# Fitting a nanobody to a helix-turn-helix regulator

A phenylalanine near the start of the target's chain sat at the center of a cluster of nanobody side chains. It belongs to a helix-turn-helix transcriptional regulator from Parachlamydiales, possibly one domain of the full protein. All structures and binding outcomes here were computed, not measured.

Target: MSVDRFIEECFGDLPRWAVTLQGLRNREGLTQKKLGEIIGVEQTNISKMEWGKRHIGKQLAMRIAKVFDIDYRLFL

Starting nanobody: QVQLQESGGGLVQPGGSLRLSCAASGRTSNILFMSWFRQAPGKEREFVAVAAWDDDDAFYADSVQGRFTVSRDDAKNTVYLQMNSLKPEDTAVYYCAILTLNITGVLEVYWGQGTQVTVSA

Co-folded model of the target and the binder:
């Protein structure tokens, strides 16, 4: 089973970047509110991004990537 | 480099219960989600449940909602599937799977070898 099929089965049509953000936040034990405090974003915007309702802009992607020590392009 | 070992399968009567275990070893720090899938004879492998590695929240397939529960023991790097009110339709090989994000930023899926669950009168 491909990675894309796995994500579809578990999360529906949620984009890879949304699944990745949600997984990383939970792995680090951060609430949406706490992550928002770290990167300067309202909790509701974190929720929208994790549910694929709001894209992550380049500048915000870079701040998020710094928190998780990953390549920001994973969020674009 | 993550190894998964399922256990706890067996034969059980309808209405019975089983608890499956999935122990992870190796590079477990890369794990984002752990999940359970199953495959009945002659059918495609199907989703059962998924949970974040460090989160209490889980999502379930409609067919098992309210009967199956995922739980976790972080000290043992082990996830469990508690299966209650088992039906013959639950007969399948159950697979543990994990979604990982490796150091080069690539998402990968790793699978266990499976454990047989048989629900029969």
């Amino acid at each position: 089973m491909s990675v894309d099929r796995f994500i579809e089965e578990c999360f529906g049509d949620l984009p890879r970047w949304a699944v990745t953000l949600q997984g990383l936040r939970n792995r680090e034990g951060l609430t949406q509110k706490k992550l928002g405090e770290i990167i300067g974003v309202e909790q509701t915007n974190i929720s929208k991004m994790e549910w694929g309702k709001r894209h992550i802009g380049k500048q915000l992607a870079m701040r998020i990537a710094k928190v998780f020590d990953i390549d920001y392009r994973l969020f674009l | 480099q993550v190894q998964l070992q399922e256990s706890g399968g067996g034969l059980v009567q309808p209405g019975g219960s089983l608890r499956l275990s999935c122990a992870a070893s190796g590079r477990t720090s890369n794990i984002l989600f752990m999940s359970w899938f199953r495959q009945a004879p002659g059918k495609e492998r199907e989703f059962v449940a998924v949970a974040a590695w460090d989160d209490d929240d889980a999502f379930y397939a409609d067919s098992v909602q309210g009967r199956f529960t995922v739980s976790r023991d972080d000290a043992k790097n082990t996830v469990y599937l508690q299966m209650n009110s088992l039906k013959p339709e639950d007969t399948a090989v159950y697979y543990c799977a994990i979604l990982t994000l490796n150091i080069t930023g690539v998402l990968e899926v790793y699978w266990g070898q499976g454990t047989q669950v048989t629900v029969s009168a």

Numbering is sequential along each chain, rather than by an antibody scheme. That phenylalanine, target Phe6, met the nanobody's Ser35, Phe37, Leu99, Val109 and Trp111. Each variant was built on the best design so far and compared with it, and every replacement was in the nanobody.

## The loops over the target's helices

The first variant combined Ala52 to Phe, Asp54 to Asn and Leu101 to Phe. Ala52 had rested on target Asn26, Asp54 grazed target Asn26 and Arg27, and Leu101 lay against target Leu24 and Leu74. Predicted binding was about the same. The rings added target Gln22, Gly23 and Ile70, and Asn54 hydrogen-bonded to the target's Arg27 backbone, but losses elsewhere may have offset this.

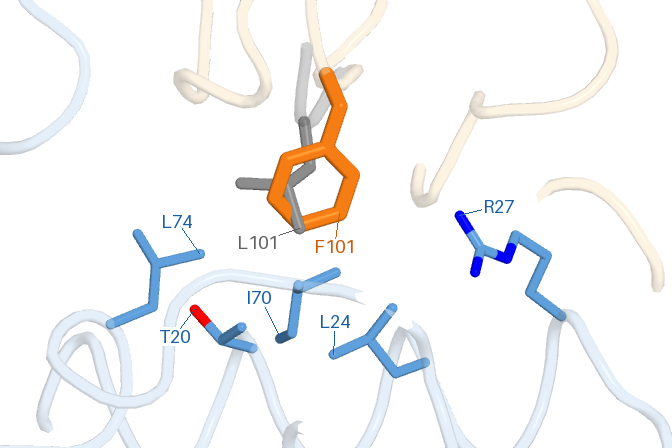
Leu101 to Phe near target Leu24, Ile70 and Leu74, with the old side chain gray, the new one orange and target residues blue. The close-ups each come from a single predicted structure, whose polar contacts are dashed; the description keeps to bonds found in a majority of the models.

Asp54 to Asn and Leu101 to Phe were then tried without the replacement at 52. Again the prediction hardly moved. The hydrogen bond returned, while Phe101 touched only what leucine had, suggesting that the extra bulk offered little.

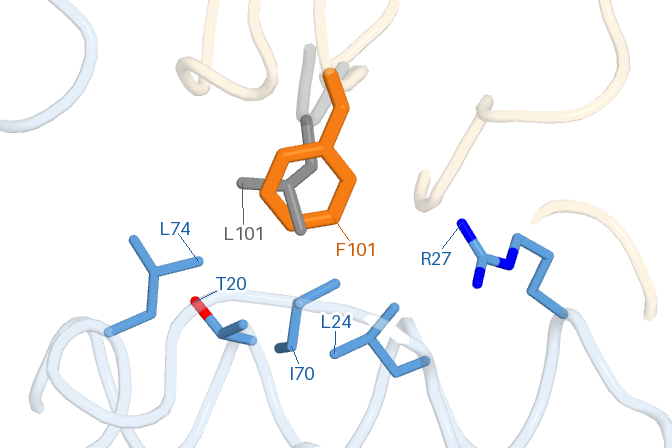
Leu101 to Phe beside target Leu24 and Leu74.

Next came Phe33 to Leu, Leu99 to Phe and Leu101 to His. Phe33 had spanned target Phe11, Val19, Gln22 and Gly23, while Leu99 sat on target Phe6. This variant was predicted to bind far more weakly. The nanobody adopted a different pose, with Leu33 on target Phe11 and Trp51 and His101 hydrogen-bonding to target Gln22 and Asn26. Reshaping several hydrophobic contacts at once probably spoiled the original fit.

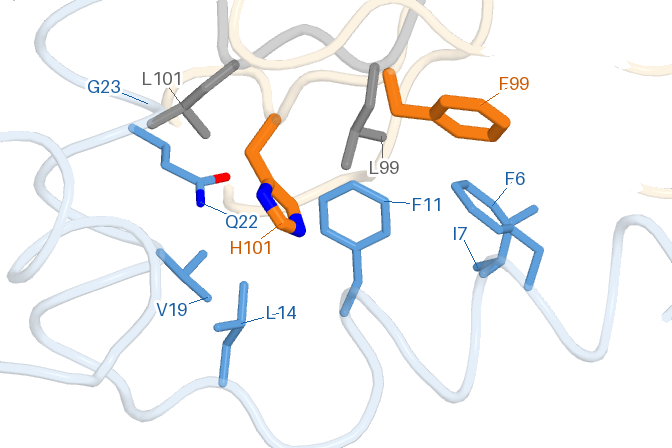
Leu101 to His and Leu99 to Phe near target Phe6, Phe11 and Gln22, with the old binder laid onto the new pose.

Phe33 to Gln was joined by Leu101 to Ile and Gly105 to Val, the glycine having only brushed target Leu74. The set came out behind in the prediction. Gln33 kept just target Phe11, and Ile101 left target Leu24. Val105 reached target Ile70, Asp71 and Leu74, apparently too little compensation.

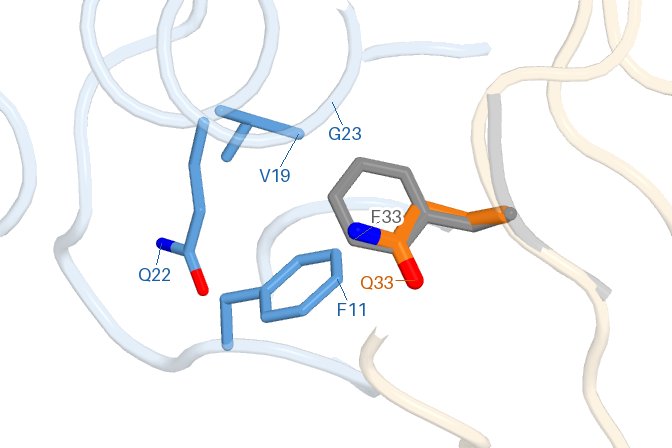
Phe33 to Gln among target Phe11, Val19, Gln22 and Gly23.

Another variant carried Phe33 to Gly, Leu99 to Phe and Val109 to Ile, where valine had touched target Val3 and Phe6. It was predicted to bind worse. Ile109 kept those partners and Phe99 added target Phe11, but Gly33 made no lasting contact. The pose shifted, perhaps to fill the space the ring had left.

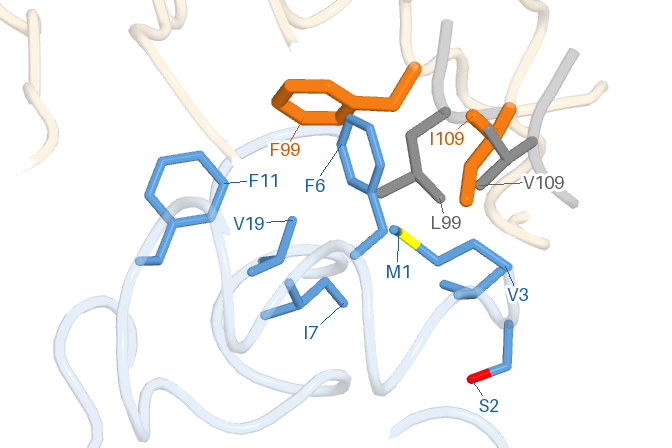
Leu99 to Phe and Val109 to Ile near target Val3, Phe6 and Phe11.

Phe33 to Gln returned with Val50 to Ala and Asp55 to Leu. Val50 had lain on target Cys10 and Phe11, and Asp55 on target Asn26. Predicted binding held roughly level. Ala50 and Leu55 lost touch, but a shifted pose brought Gln33 onto target Cys10 and Phe11, and nanobody Leu99 onto target Phe11. Repacking could apparently cover for the missing ring.

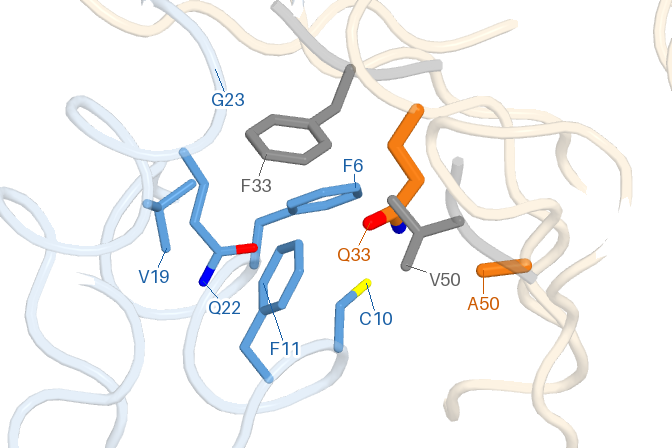
Phe33 to Gln and Val50 to Ala near target Cys10 and Phe11.

## CDR3 and the patch around target Arg16

Ala52 to Gly, Phe59 to Asp and Leu107 to Asp altered residues that had touched target Asn26, Trp51 and Arg16, respectively. Together they were predicted to impair binding. All three new residues barely reached the target, and Asp107 formed no salt bridge with the arginine. Lost hydrophobic packing was the likely cost.

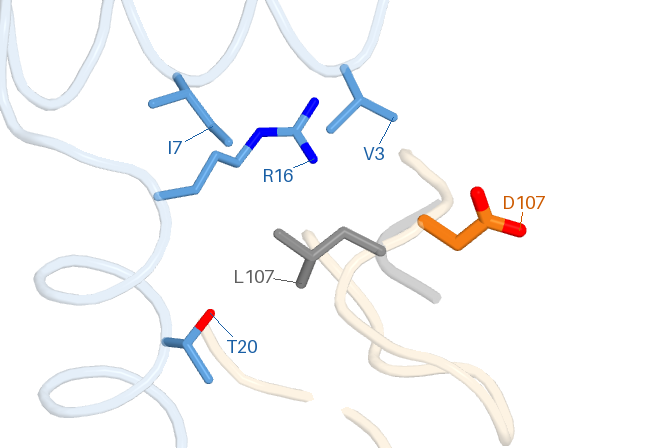
Leu107 to Asp near target Val3 and Arg16.

Ser29 to Asp, at a position grazing target Arg27, came with Gly105 to Ile and Leu107 to Ser. The prediction was for weaker binding. Asp29 remained peripheral, Ile105 settled on target Leu74, and Ser107 traded target Arg16 for Val3. Nanobody Trp111 also left target Phe6, though the contacts revealed no single cause.

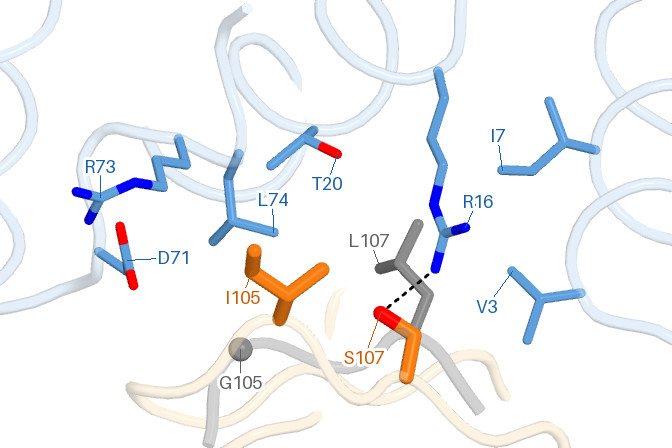
Leu107 to Ser and Gly105 to Ile near target Val3, Arg16 and Leu74.

The CDR3 positions facing target Leu24, Leu74 and Arg16 then changed together: Leu101 to Phe, Gly105 to Leu and Leu107 to His. The variant came out about even in the prediction. His107 retained target Arg16 and hydrogen-bonded to target Thr20, while Phe101's backbone bonded to target Arg27. Why these gains brought no benefit was unclear.

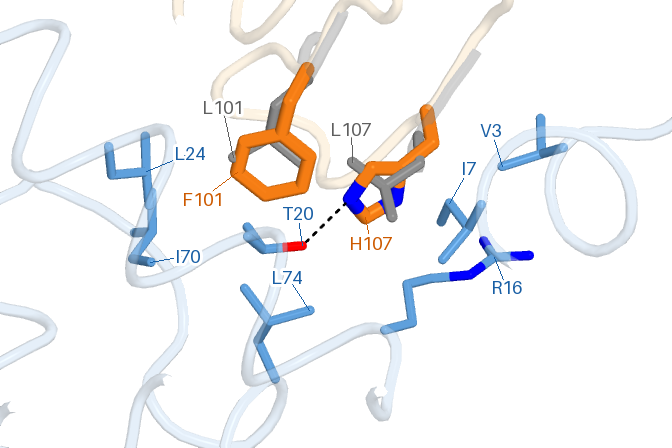
Leu101 to Phe and Leu107 to His near target Arg16, Thr20 and Leu24.

## CDR1 and the helix around target Gly23

Leu32 to Phe, Ser35 to Val and Leu107 to Phe followed. Leu32 had covered target Gly23 and Leu24, Ser35 target Phe6, and Leu107 target Arg16. This combination was predicted to bind more tightly and became the best design so far. Phe32 extended to target Thr20 and Arg27, and its backbone hydrogen-bonded to target Asn26. Val35 added target Cys10, and Phe107 added target Ile7, Val19 and Thr20. Glycine leaves room on a helix for a flat ring, which may have suited Phe32, but the credit could not be divided.

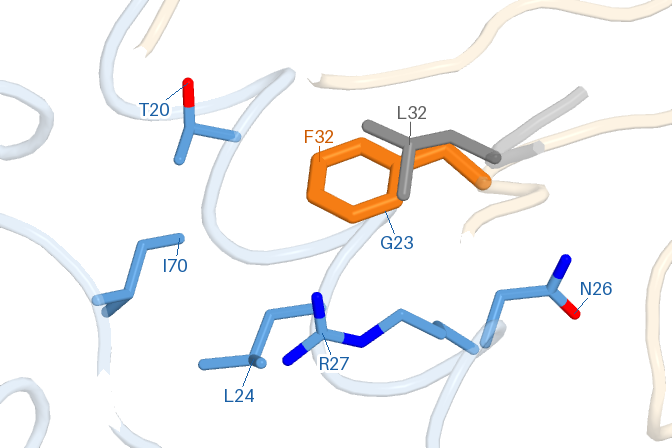
Leu32 to Phe over target Gly23, Leu24 and Arg27.

Phe32 to Ile and Phe33 to Met replaced the neighboring rings over target Gly23. The pair fell far behind in the prediction. Ile32 lost target Thr20, Leu24 and the bond to Asn26, while Met33 kept only target Phe11 and Gln22. Branched or flexible side chains probably covered this helix less well.

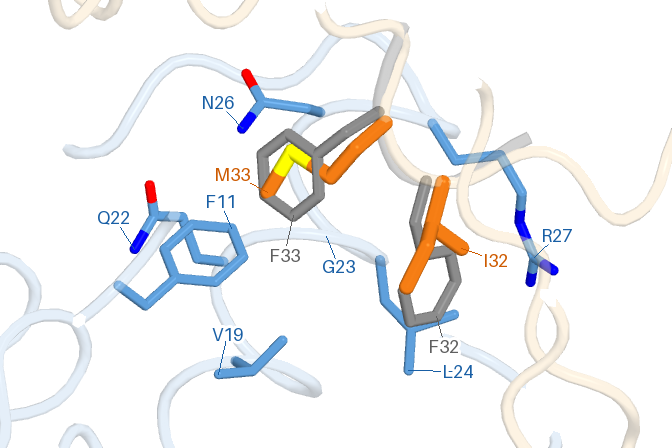
Phe32 to Ile and Phe33 to Met near target Phe11, Gly23 and Leu24.

## CDR2 and the rim near target Arg25

Trp53 to Val was paired with Asp57 to Glu. Trp53 had lain on target Gly29 and Leu30, its backbone bonded to target Asn26, and Asp57 had formed a salt bridge with target Arg25. The pair was predicted to improve binding, and both were carried forward. Those interactions survived, and Val53 also nestled against target Asn26. The smaller residue may have fitted more closely, although the contacts changed too little to say.

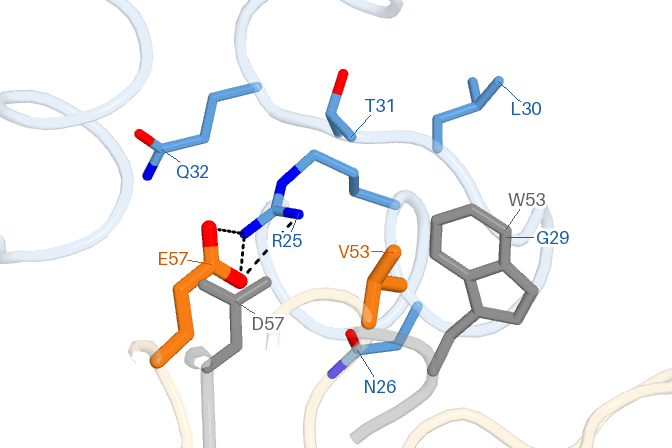
Trp53 to Val and Asp57 to Glu near target Arg25, Asn26 and Gly29.

Phe59 to Leu, Leu101 to Val and Phe107 to Leu trimmed three side chains. Phe59 had touched target Cys10, Phe11 and Trp51, and Phe107 target Ile7, Arg16 and Thr20, while Leu101 now only skimmed the surface. Predicted binding was essentially unchanged. Leu59 kept both aromatic partners, Val101 met target Leu74, and Leu107 kept target Arg16 and Thr20, so neither ring seemed essential.

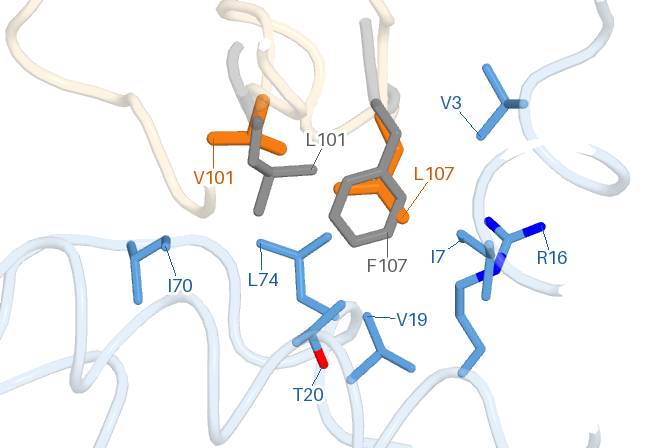
Phe107 to Leu and Leu101 to Val near target Arg16, Thr20 and Leu74.

Phe59 to Leu and Phe107 to Leu were also combined with Glu57 to Ser, at the salt bridge to target Arg25. This variant came out ahead in the prediction and became the best design so far. Ser57 hydrogen-bonded to the arginine, nanobody Asp54 took over the salt bridge, and Leu107 moved to target Leu74. Since the preceding variant shared both new leucines, the difference probably lay in Ser57 or in keeping Leu101.

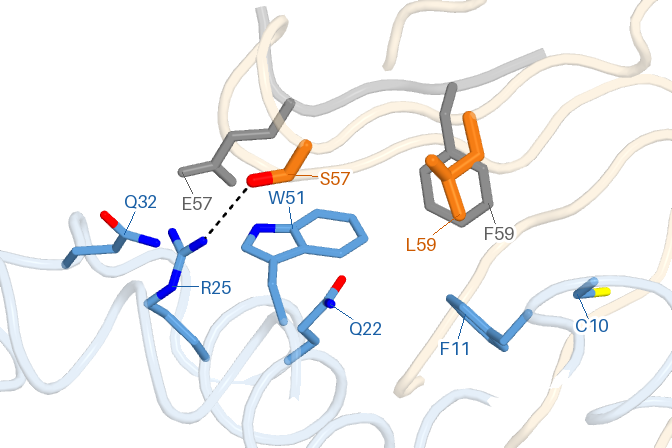
Phe59 to Leu and Glu57 to Ser near target Phe11, Arg25 and Trp51.

## Around target Phe11, Asn26 and Arg27

Phe33 to Leu came with Val53 to Ser, at the residue bonded to target Asn26 and resting on target Gly29. They were predicted to diminish binding. Ser53 still hydrogen-bonded to target Asn26, but Leu33 held only target Phe11. The pose shifted, and nanobody Asn30 and Phe32 lost their hydrogen bonds, suggesting that packing had helped align them.

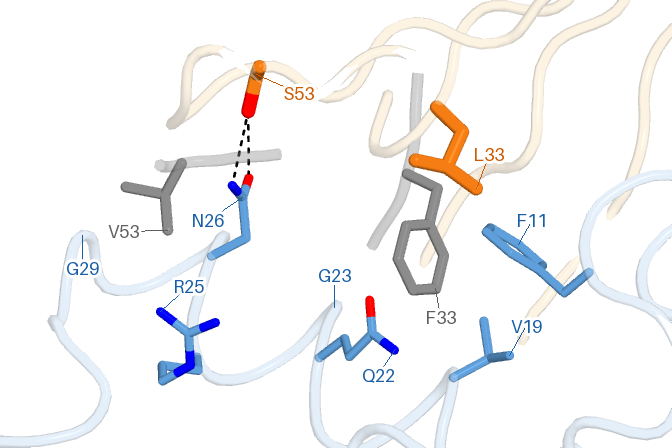
Phe33 to Leu and Val53 to Ser near target Phe11, Gly23 and Asn26.

Asn30 to Val and Leu107 to Pro changed a hydrogen-bond partner of target Arg27 and a contact with target Leu74. Binding was predicted to be much worse. Val30 scarcely touched the arginine, Pro107 turned to target Val3 and Arg16, and the pose moved. Valine's side chain cannot hydrogen-bond and proline constrains a loop, so either might have contributed.

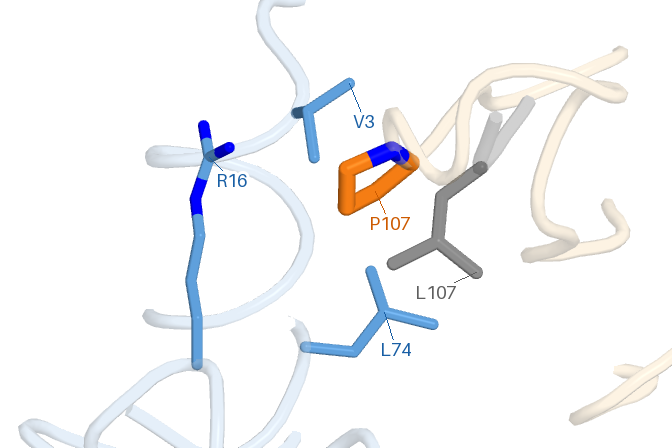
Leu107 to Pro near target Val3, Arg16 and Leu74.

Ser29 to Arg, Leu59 to Tyr and Leu99 to His altered positions near target Arg27, on target Phe11 and Trp51, and on target Phe6 and Ile7, respectively. The variant was predicted to bind more weakly. Those contacts persisted, and Tyr59 even hydrogen-bonded to target Gln22. Plausible costs were a polar histidine in a hydrophobic patch and a positive charge near the target's arginine.

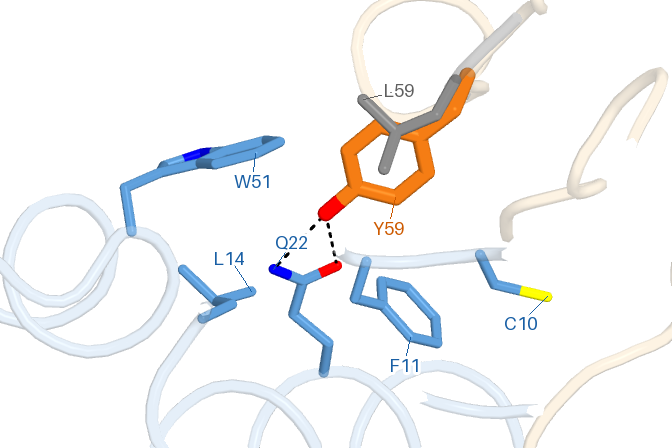
Leu59 to Tyr near target Phe11, Gln22 and Trp51.

Phe32 to Ile was combined with Leu59 to Phe. Phe32 had spanned target Gly23, Leu24 and Arg27, and Leu59 target Phe11 and Trp51. The pair came out behind in the prediction. Phe59 kept the same partners, but in a shifted pose Ile32 touched only target Val19 and Gly23, and its bond to target Asn26 was gone. Losing the ring at 32 seemed the likelier cause.

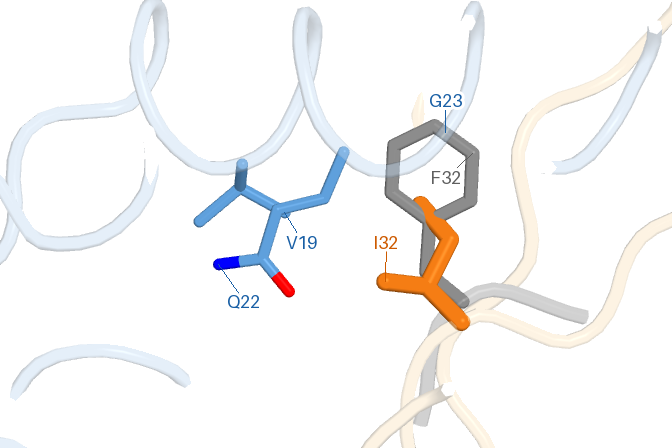
Phe32 to Ile near target Val19, Gln22 and Gly23, with the old binder laid onto the new pose.

## The whole interface

The best design overall carried Leu32 to Phe, Ser35 to Val, Trp53 to Val, Asp57 to Ser and Phe59 to Leu, with position 107 back at leucine. It was predicted to bind far better than the start, with a confidently modelled interface.

Final nanobody: QVQLQESGGGLVQPGGSLRLSCAASGRTSNIFFMVWFRQAPGKEREFVAVAAVDDDSALYADSVQGRFTVSRDDAKNTVYLQMNSLKPEDTAVYYCAILTLNITGVLEVYWGQGTQVTVSA

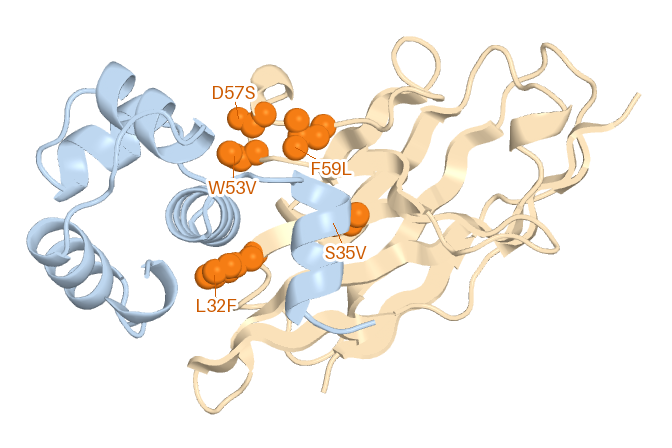
The final complex, with the target pale blue, the binder pale orange and side chains that differ from the start as orange spheres.

The predictions favored hydrophobic cover for the target's Val3, Phe6, Ile7, Cys10 and Phe11, supplied by nanobody Val35, Phe37, Phe47, Val50, Leu99, Val109 and Trp111. Over target Gly23 they favored aromatic rings at nanobody positions 32 and 33, although one repacked variant tolerated Gln33. Leucine sufficed at 59, against target Phe11 and Trp51, and at 101 and 107, against target Leu74.

At the polar rim, the favored design paired Asp54 and Ser57 with target Arg25, Asn30 with target Arg27, and the backbones of Phe32 and Val53 with target Asn26.

Because replacements came in groups, the cautions are provisional. The predictions argued against Ile at 32, Leu, Met or Gly at 33, Phe or His at 99, Asp, Ser or Pro at 107, and giving up the hydrogen bond at 30.